# Substitutions in a minibinder against a DUF302 domain-containing protein

Target sequence: MADIGITVTLDRPFDEAVETVVAALAREGFGVISRIDLDKAFAEKLGEAFRRYTILGACNPRLARTAVTARPEVGLLLPCNVVVEEQGAGALVRIVDAGQMMAMGDLATTPEIAELARDAGARLGRVADALGAA

Starting binder, 84 residues: DDEKEFEKYVETFDEETQKQILKELDEAIEKFEKSGEDGVSYFWWEDKDGNLISATFLFQKGRLTSIVIYDDKDDEVKIFKFRR

Modelled complex:
Amino acid sequence: MADIGITVTLDRPFDEAVETVVAALAREGFGVISRIDLDKAFAEKLGEAFRRYTILGACNPRLARTAVTARPEVGLLLPCNVVVEEQGAGALVRIVDAGQMMAMGDLATTPEIAELARDAGARLGRVADALGAA
Amino acid sequence: DDEKEFEKYVETFDEETQKQILKELDEAIEKFEKSGEDGVSYFWWEDKDGNLISATFLFQKGRLTSIVIYDDKDDEVKIFKFRR
């Protein structure tokens, strides 16, 4: 099964799930720098109801500064997205696979990018583990 | 409510940094109180040794609910919760 990310289920109401995800990201050095509520965009722009679906942009400032310095075009793939969507009384969390993302084009031929992909991937994997154990 | 704990944390920085943190927080509060929306605001700075510190301000229904701090120096997270 080829996934572009890791999926974890949280047995918490949506708003609590978002707070839990933000805290878990922070414990691995990622601040949440953006939030896009697609369900609200669909309601506002299309007049269509949709389950709550939020894209959180997660950023580790040190990793991002190093990546952009080494390869300016890497900003096309930043920040690392984490999706939270409502599922019944709980929430589904999807975390991007940083390794796959940073392998796009020839980015991984830059040693600093290859190492950051491994580091960010390990950190985001631990976020998924922490959320799953919760 | 962790308002006093956050104030004490902010006081550990020099006066210029304190003003910057509070300015960013005040601007975020004004923005989200006006809109009434859920959202995030993000701010980072460097301490005197060049270590990066970042803050995520979480808003629900236009009200600040959490401040999450990551301090790169100690690889440490601080979470301040605010009442609704």
């Amino acid at each position: 099964m080829a996934d572009i990310g890791i999926t974890v289920t949280l047995d918490r109401p949506f708003d609590e799930a978002v707070e839990t995800v933000v805290a878990a990201l922070a414990r691995e050095g990622f601040g949440v720098i953006s939030r896009i509520d697609l369900d609200k965009a669909f309601a506002e722009k299309l007049g269509e109801a949709f389950r709550r679906y939020t894209i959180l942009g997660a950023c580790n400032p040190r990793l991002a500064r190093t990546a952009v310095t080494a390869r300016p075009e890497v900003g096309l793939l930043l920040p690392c997205n984490v999706v939270v969507e409502e599922q019944g009384a709980g929430a589904l969390v999807r975390i991007v696979d940083a390794g796959q993302m940073m392998a796009m084009g020839d980015l991984a031929t830059t040693p600093e990018i290859a190492e950051l992909a491994r580091d960010a991937g390990a950190r985001l994997g631990r976020v998924a583990d922490a959320l799953g154990a919760a | 409510d962790d308002e006093k704990e956050f104030e004490k944390y902010v006081e550990t920085f020099d006066e210029e940094t304190q003003k910057q943190i509070l300015k960013e927080l005040d601007e975020a509060i004004e923005k989200f109180e006006k809109s009434g929306e859920d959202g995030v605001s993000y701010f980072w700075w460097e301490d005197k040794d060049g270590n990066l510190i970042s803050a995520t301000f979480l808003f629900q229904k236009g009200r600040l609910t959490s401040i999450v701090i990551y301090d790169d120096k100690d690889d440490e997270v601080k979470i301040f919760k605010f009442r609704r």

All structures and outcomes here are computed predictions, and none has been tested by experiment.

## Y42H

Binder Tyr42, on the first strand, lies against Gly31 and Ile33 in a strand of the target. With histidine here, predicted binding is essentially unchanged, and the starting design remains the running best.

His42 keeps both contacts and adds target Val32, while binder Thr56 loses its hydrogen bond to the Val32 backbone. One flat ring with a polar group seems to serve about as well as another.

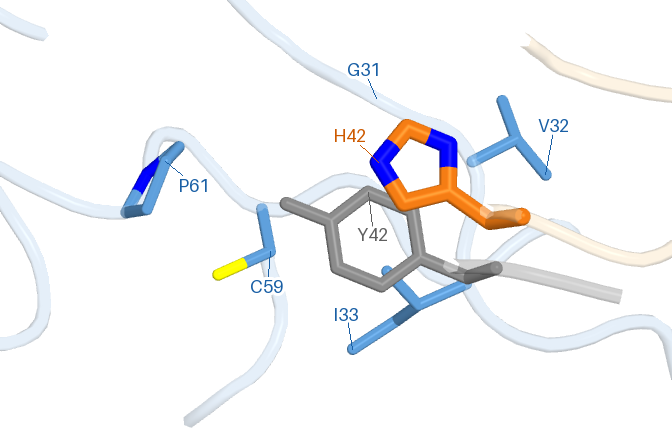
Y42H beside target Gly31, Val32, Ile33 and Pro61, with the old side chain in gray, the new one in orange and target residues in blue. The close-ups each come from a single predicted structure, whose polar contacts are dashed; the text goes by what most predictions agree on, which may be fewer bonds.

## Y70V

On the binder's third strand, Tyr70 rests on Gly29 in a target loop. Valine leaves predicted affinity about where it was and is not carried forward.

Val70 meets target Ala26 instead, and the Thr56 hydrogen bond again disappears. Trading one small contact for another at no net cost suggests that this position does not need a ring.

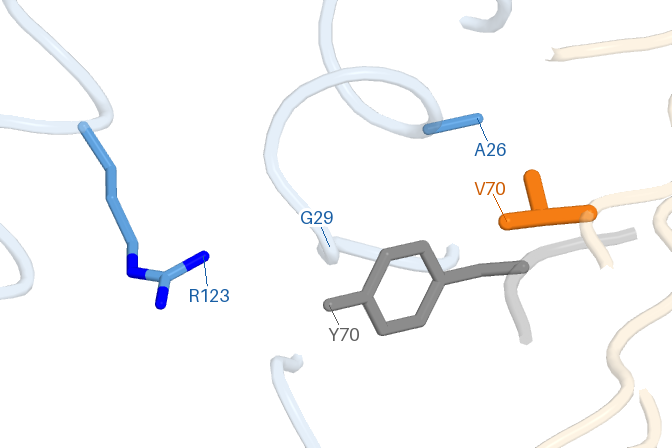
Y70V with target Ala26, Gly29 and Arg123.

## Y42F

This substitution removes only the hydroxyl from binder Tyr42, the ring over target Gly31 and Ile33. Predicted binding is improved, and the variant becomes the running best.

Phe42 covers Gly31, Val32 and Ile33 and also reaches target Pro61. The patch is largely nonpolar, so a plain hydrocarbon ring probably suits it better than tyrosine or histidine, whose polar groups need water or a hydrogen-bond partner.

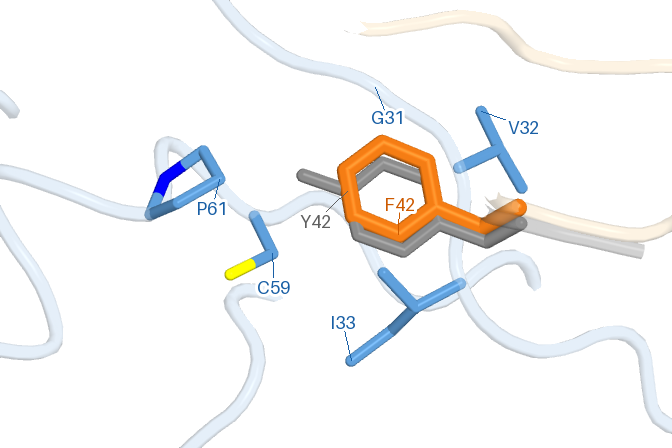
Y42F with target Gly31, Val32, Ile33 and Pro61.

## D38S

Asp38, in a binder loop, forms salt bridges with target Arg35, Lys40 and Arg52, although it also sits near the like charges of Asp15 and Asp37. The calculation disfavors serine, so Asp38 stays.

Ser38 only grazes Arg35 and Asp37, and the salt bridges are gone. Attraction to the basic cluster apparently outweighs repulsion from the neighboring acids.

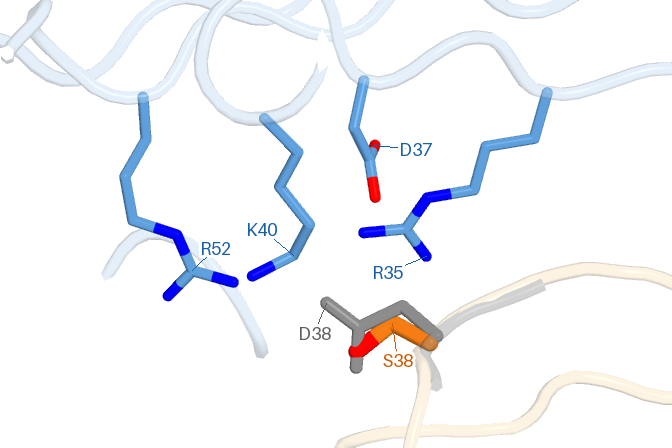
D38S with target Arg35, Asp37, Lys40 and Arg52.

## F42L, L58I, F59I and Q60E

Binder Phe42 covers the patch from target Gly31 to Ile33, along with Pro61. On the binder's second strand, Leu58 contacts target Glu19, Phe59 brushes Arg35, and Gln60 hydrogen-bonds to the backbone of Asp15. With all four replaced, the variant is predicted to bind far worse and is dropped.

The binder can no longer be placed reliably on the target, so there are no new contacts to read. Losing the ring at 42 and putting an acid beside target Asp15 are both plausible causes, but neither is isolated.

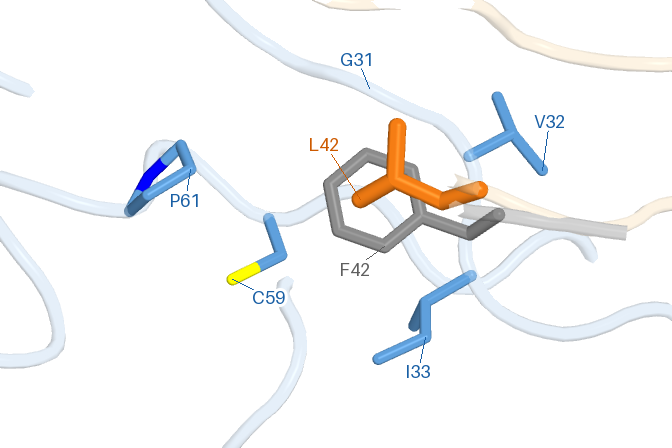
F42L with target Gly31, Val32, Ile33 and Pro61.

## F42M

Here flexible methionine alone replaces the binder ring that spans target Gly31, Val32, Ile33 and Pro61. Predicted affinity decreases, and Phe42 is retained.

Met42 still touches the three strand residues but misses Pro61, as tyrosine and histidine did. Being hydrophobic is evidently not enough; a broad, rigid face probably bridges strand and proline better.

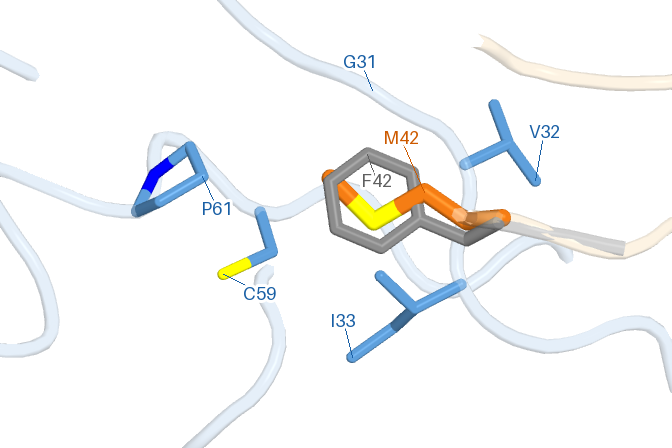
F42M with target Gly31, Val32, Ile33 and Pro61.

## G50V and L52E

Both positions are on the binder's second strand, where Gly50 makes a backbone hydrogen bond to target Arg62 and Leu52 lies against Pro61. The pair is inferior by the score and is set aside.

Glu52 gains salt bridges with target Arg62 and Arg65 but leaves Pro61, and Val50 loses the hydrogen bond. Exposed ion pairs may be poor compensation for those losses, though either substitution could be responsible.

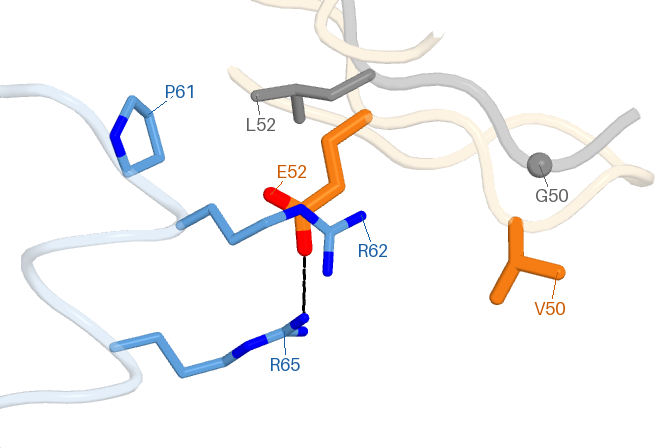
L52E and G50V with target Pro61, Arg62 and Arg65.

## S54E, T65A, D72E and I79V

Binder Ser54, on the second strand, has no steady partner, and Asp72, in a loop, pairs with target Arg62. Binder Thr65 just reaches target Glu19, while Ile79 skims Ala23 and Arg27. Together the four substitutions increase predicted affinity, and all enter the running best.

Glu54 now extends to target Gly29 and Pro61, Glu72 keeps the salt bridge, and Ala65 and Val79 remain marginal. Elsewhere, binder Glu46 pairs with Arg62 and Leu58 picks up Val18, although Leu52 slips off Pro61. The longer reach at 54 and the acids around Arg62 may help, but the credit belongs to the set.

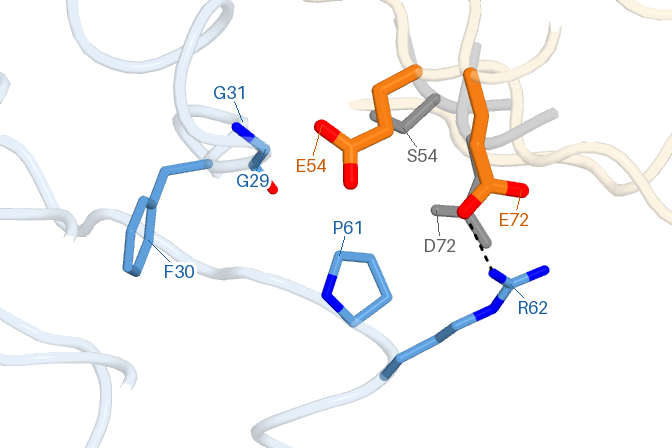
S54E and D72E with target Gly29, Gly31, Pro61 and Arg62.

## F42Q, E54S, A65T and V68I

This variant replaces binder Phe42 and Glu54, which both touch target Pro61, along with Ala65 near Glu19 and Val68, which sits on Val22 in a target helix. Predicted binding is sharply reduced, and the running best stands.

Gln42 stays on the target strand but loses Pro61, Ser54 and Thr65 have no steady contacts, and Ile68 adds Ala23. The binder's Glu46 salt bridge and Thr56 hydrogen bond also go. A polar amide on the nonpolar patch is a likely liability, though it is only one of four changes.

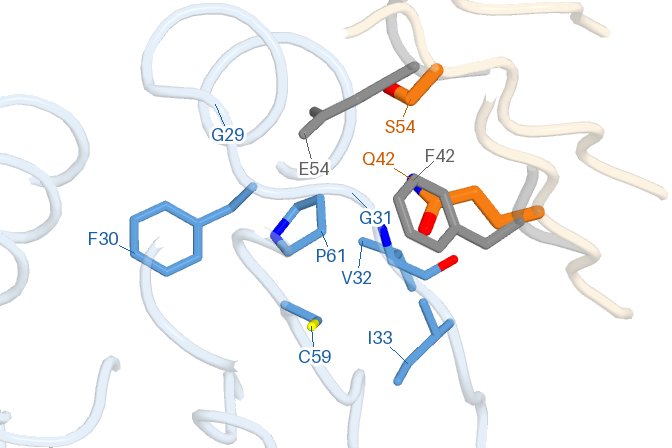
F42Q and E54S with target Gly29, Gly31, Val32, Ile33 and Pro61.

## K48E

Lys48 lies in a binder loop and makes no lasting contact with the target. Reversing its charge is favored by the calculation, and Glu48 joins the running best.

The glutamate makes no steady contact either, but binder Glu54 gains a hydrogen bond to the backbone of target Gly31. Longer-range attraction to target Arg62 and Arg65 is conceivable; direct contacts do not explain the result.

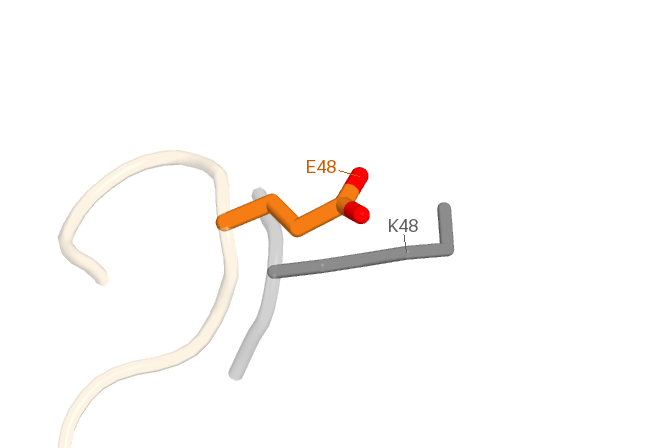
K48E, with no target residue near enough to be drawn.

## F42L, Q60N, E72W and V79L

Binder Phe42 occupies the nonpolar patch, Gln60 hydrogen-bonds to target Glu19 and the Asp15 backbone, Glu72 pairs with Arg62, and Val79 grazes Ala23. Changing all four causes a large decrease in predicted affinity, and none is kept.

No dependable bound arrangement emerges. The variant removes a ring, shortens a hydrogen-bonding side chain and gives up a charge all at once. Both variants carrying Leu42 fare this way, which casts suspicion on it without proving it responsible.

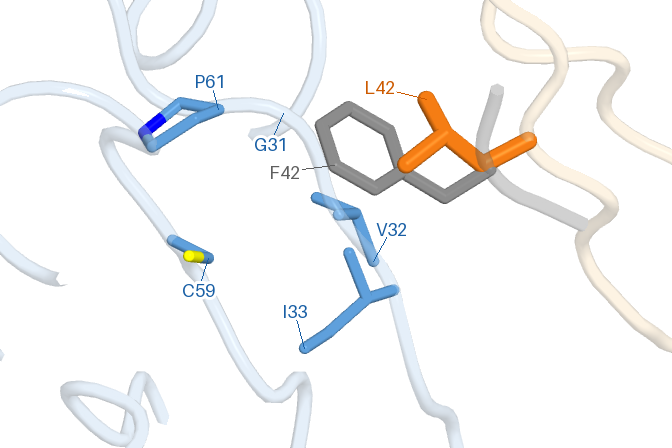
F42L with target Gly31, Val32, Ile33 and Pro61.

## E11K and W45K

Neither Glu11, in the binder's first helix, nor Trp45, on its first strand, has a steady partner on the target. With lysine at both, the variant is predicted to bind better and takes over as the running best.

The lysines also stay out of the interface. Binder Leu52 gains contact with target Arg62 and Val68 with Ala23, while Glu46 loses its bridge to Arg62 and Glu54 leaves Pro61. These small shifts offer no clear explanation, and the effect may act through the binder's own fold.

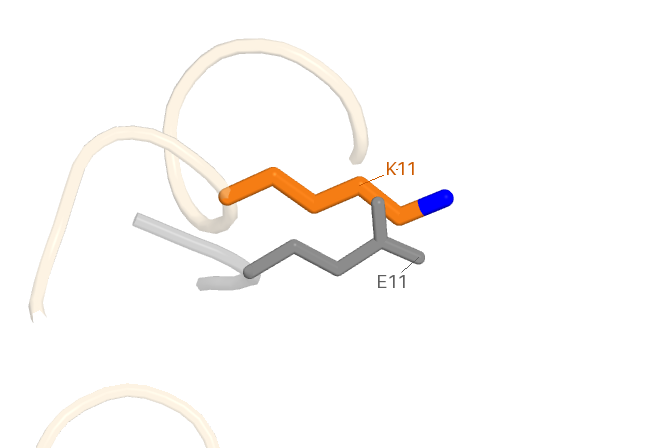
E11K, which has no target residue close enough to show.

## S41D and L58E

Binder Ser41, on the first strand, lightly touches target Val32, and Leu58 lies against Val18 and Glu19 in the target helix. Making both acidic is strongly disfavored by the calculation, so the running best keeps serine and leucine.

Asp41 has no steady contact. Glu58 leaves the helix and pairs with target Arg35, while binder Asp38 loses its bridges to Arg35 and Arg52. The new salt bridge thus seems to cost both a hydrophobic contact and existing ion pairs, although Asp41 may contribute too.

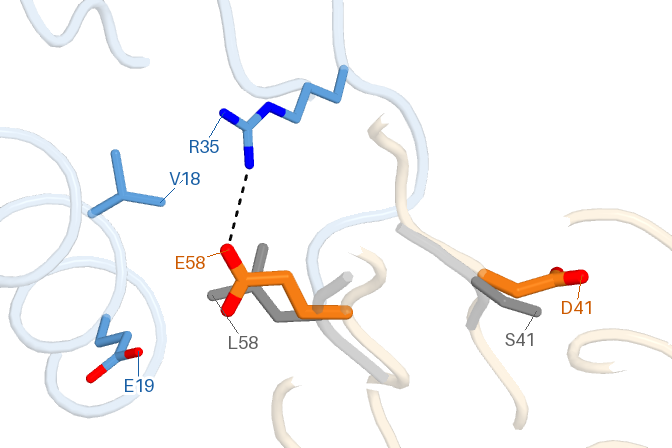
L58E and S41D with target Val18, Glu19 and Arg35.

## E54R and R84K

Binder Glu54 hydrogen-bonds to the backbone of target Gly31, whereas the terminal Arg84 has no regular partner. The double substitution is far inferior by the score and is discarded.

Arg54 bonds to the Gly29 backbone instead and touches Pro61, but binder Phe42 loses Pro61 and Thr56 loses its hold on Val32. Since Lys84 is a conservative change outside the interface, the likelier cause is the bulky positive side chain at 54, which may disturb its neighbors' fit.

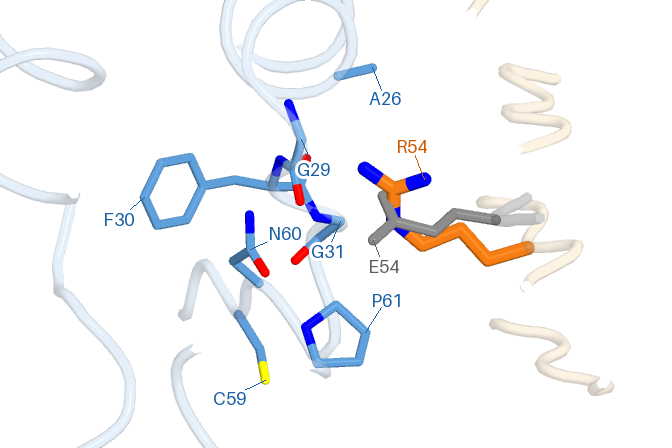
E54R with target Gly29, Gly31 and Pro61.

## L52N

Binder Leu52 now rests against both Pro61 and Arg62 at the start of a target helix. Asparagine, similar in size but polar, greatly reduces predicted binding, and the leucine stays.

Asn52 leaves Pro61 and makes only glancing contact with Arg62. This single substitution suggests that the site needs nonpolar surface, consistent with the earlier variant containing Glu52.

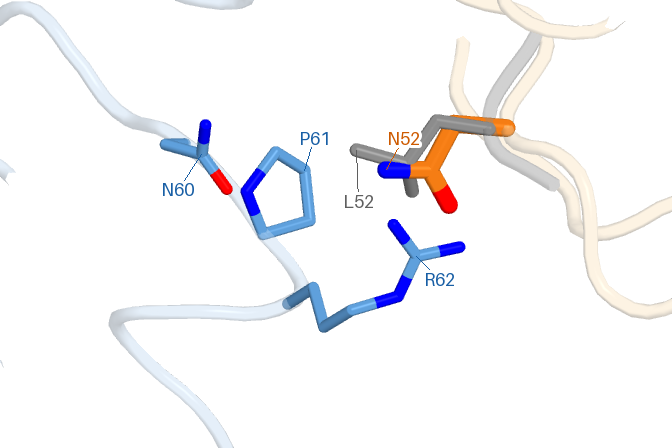
L52N with target Asn60, Pro61 and Arg62.

## K81R

On the binder's fourth strand, Lys81 is only in marginal contact with target Glu19. Arginine makes no appreciable difference to predicted affinity and is not adopted.

Arg81 does form a salt bridge with Glu19. A pair like this, probably exposed to water, may gain little more than it pays in lost hydration and side-chain freedom.

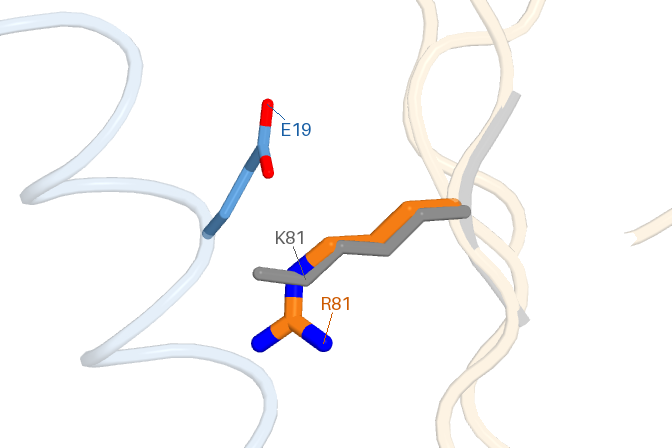
K81R with target Glu19.

## The final design

The best design overall is the running best after E11K and W45K, and it also carries Y42F, K48E, S54E, T65A, D72E and I79V. Its interface is modelled with confidence, and it is predicted to bind far better than the starting design.

Final sequence: DDEKEFEKYVKTFDEETQKQILKELDEAIEKFEKSGEDGVSFFWKEDEDGNLIEATFLFQKGRLASIVIYDEKDDEVKVFKFRR

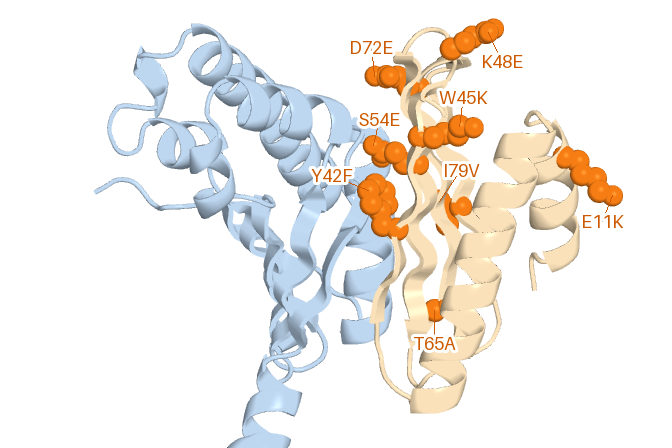
The final complex, with the target in pale blue, the binder in pale orange and side chains that differ from the start as orange spheres.

## What this target wants from a binder

The predictions favor nonpolar cover over the target's Gly31 to Ile33 strand and Pro61. The clearest evidence is for phenylalanine at binder position 42 and leucine at 52, with Val40 and Trp44 extending that surface. Binder Leu58, Val68 and Val77 lie along the target helix from Val18 to Arg27, though none was tested alone.

Around these contacts, the predictions favor acids facing the target's basic groups, most clearly Asp38 against Arg35, Lys40 and Arg52. In the final model, binder Glu72 also pairs with Arg62 and Glu46 with Arg65, while Gly50 makes a backbone hydrogen bond to Arg62. Binder Glu54, Thr56 and Gln60 hydrogen-bond to the target backbone at Gly31, Val32 and Asp15, respectively. Positions 70 and 81 tolerate the alternatives tried, and substitutions outside the interface can help for reasons the contacts leave unclear.

The calculations argue against giving up the ring at 42, the charge at 38 or the nonpolar side chain at 52 and, less certainly, against arginine at 54 or an acid at 58. A new salt bridge is no assurance of better predicted binding, especially when it replaces a hydrophobic contact.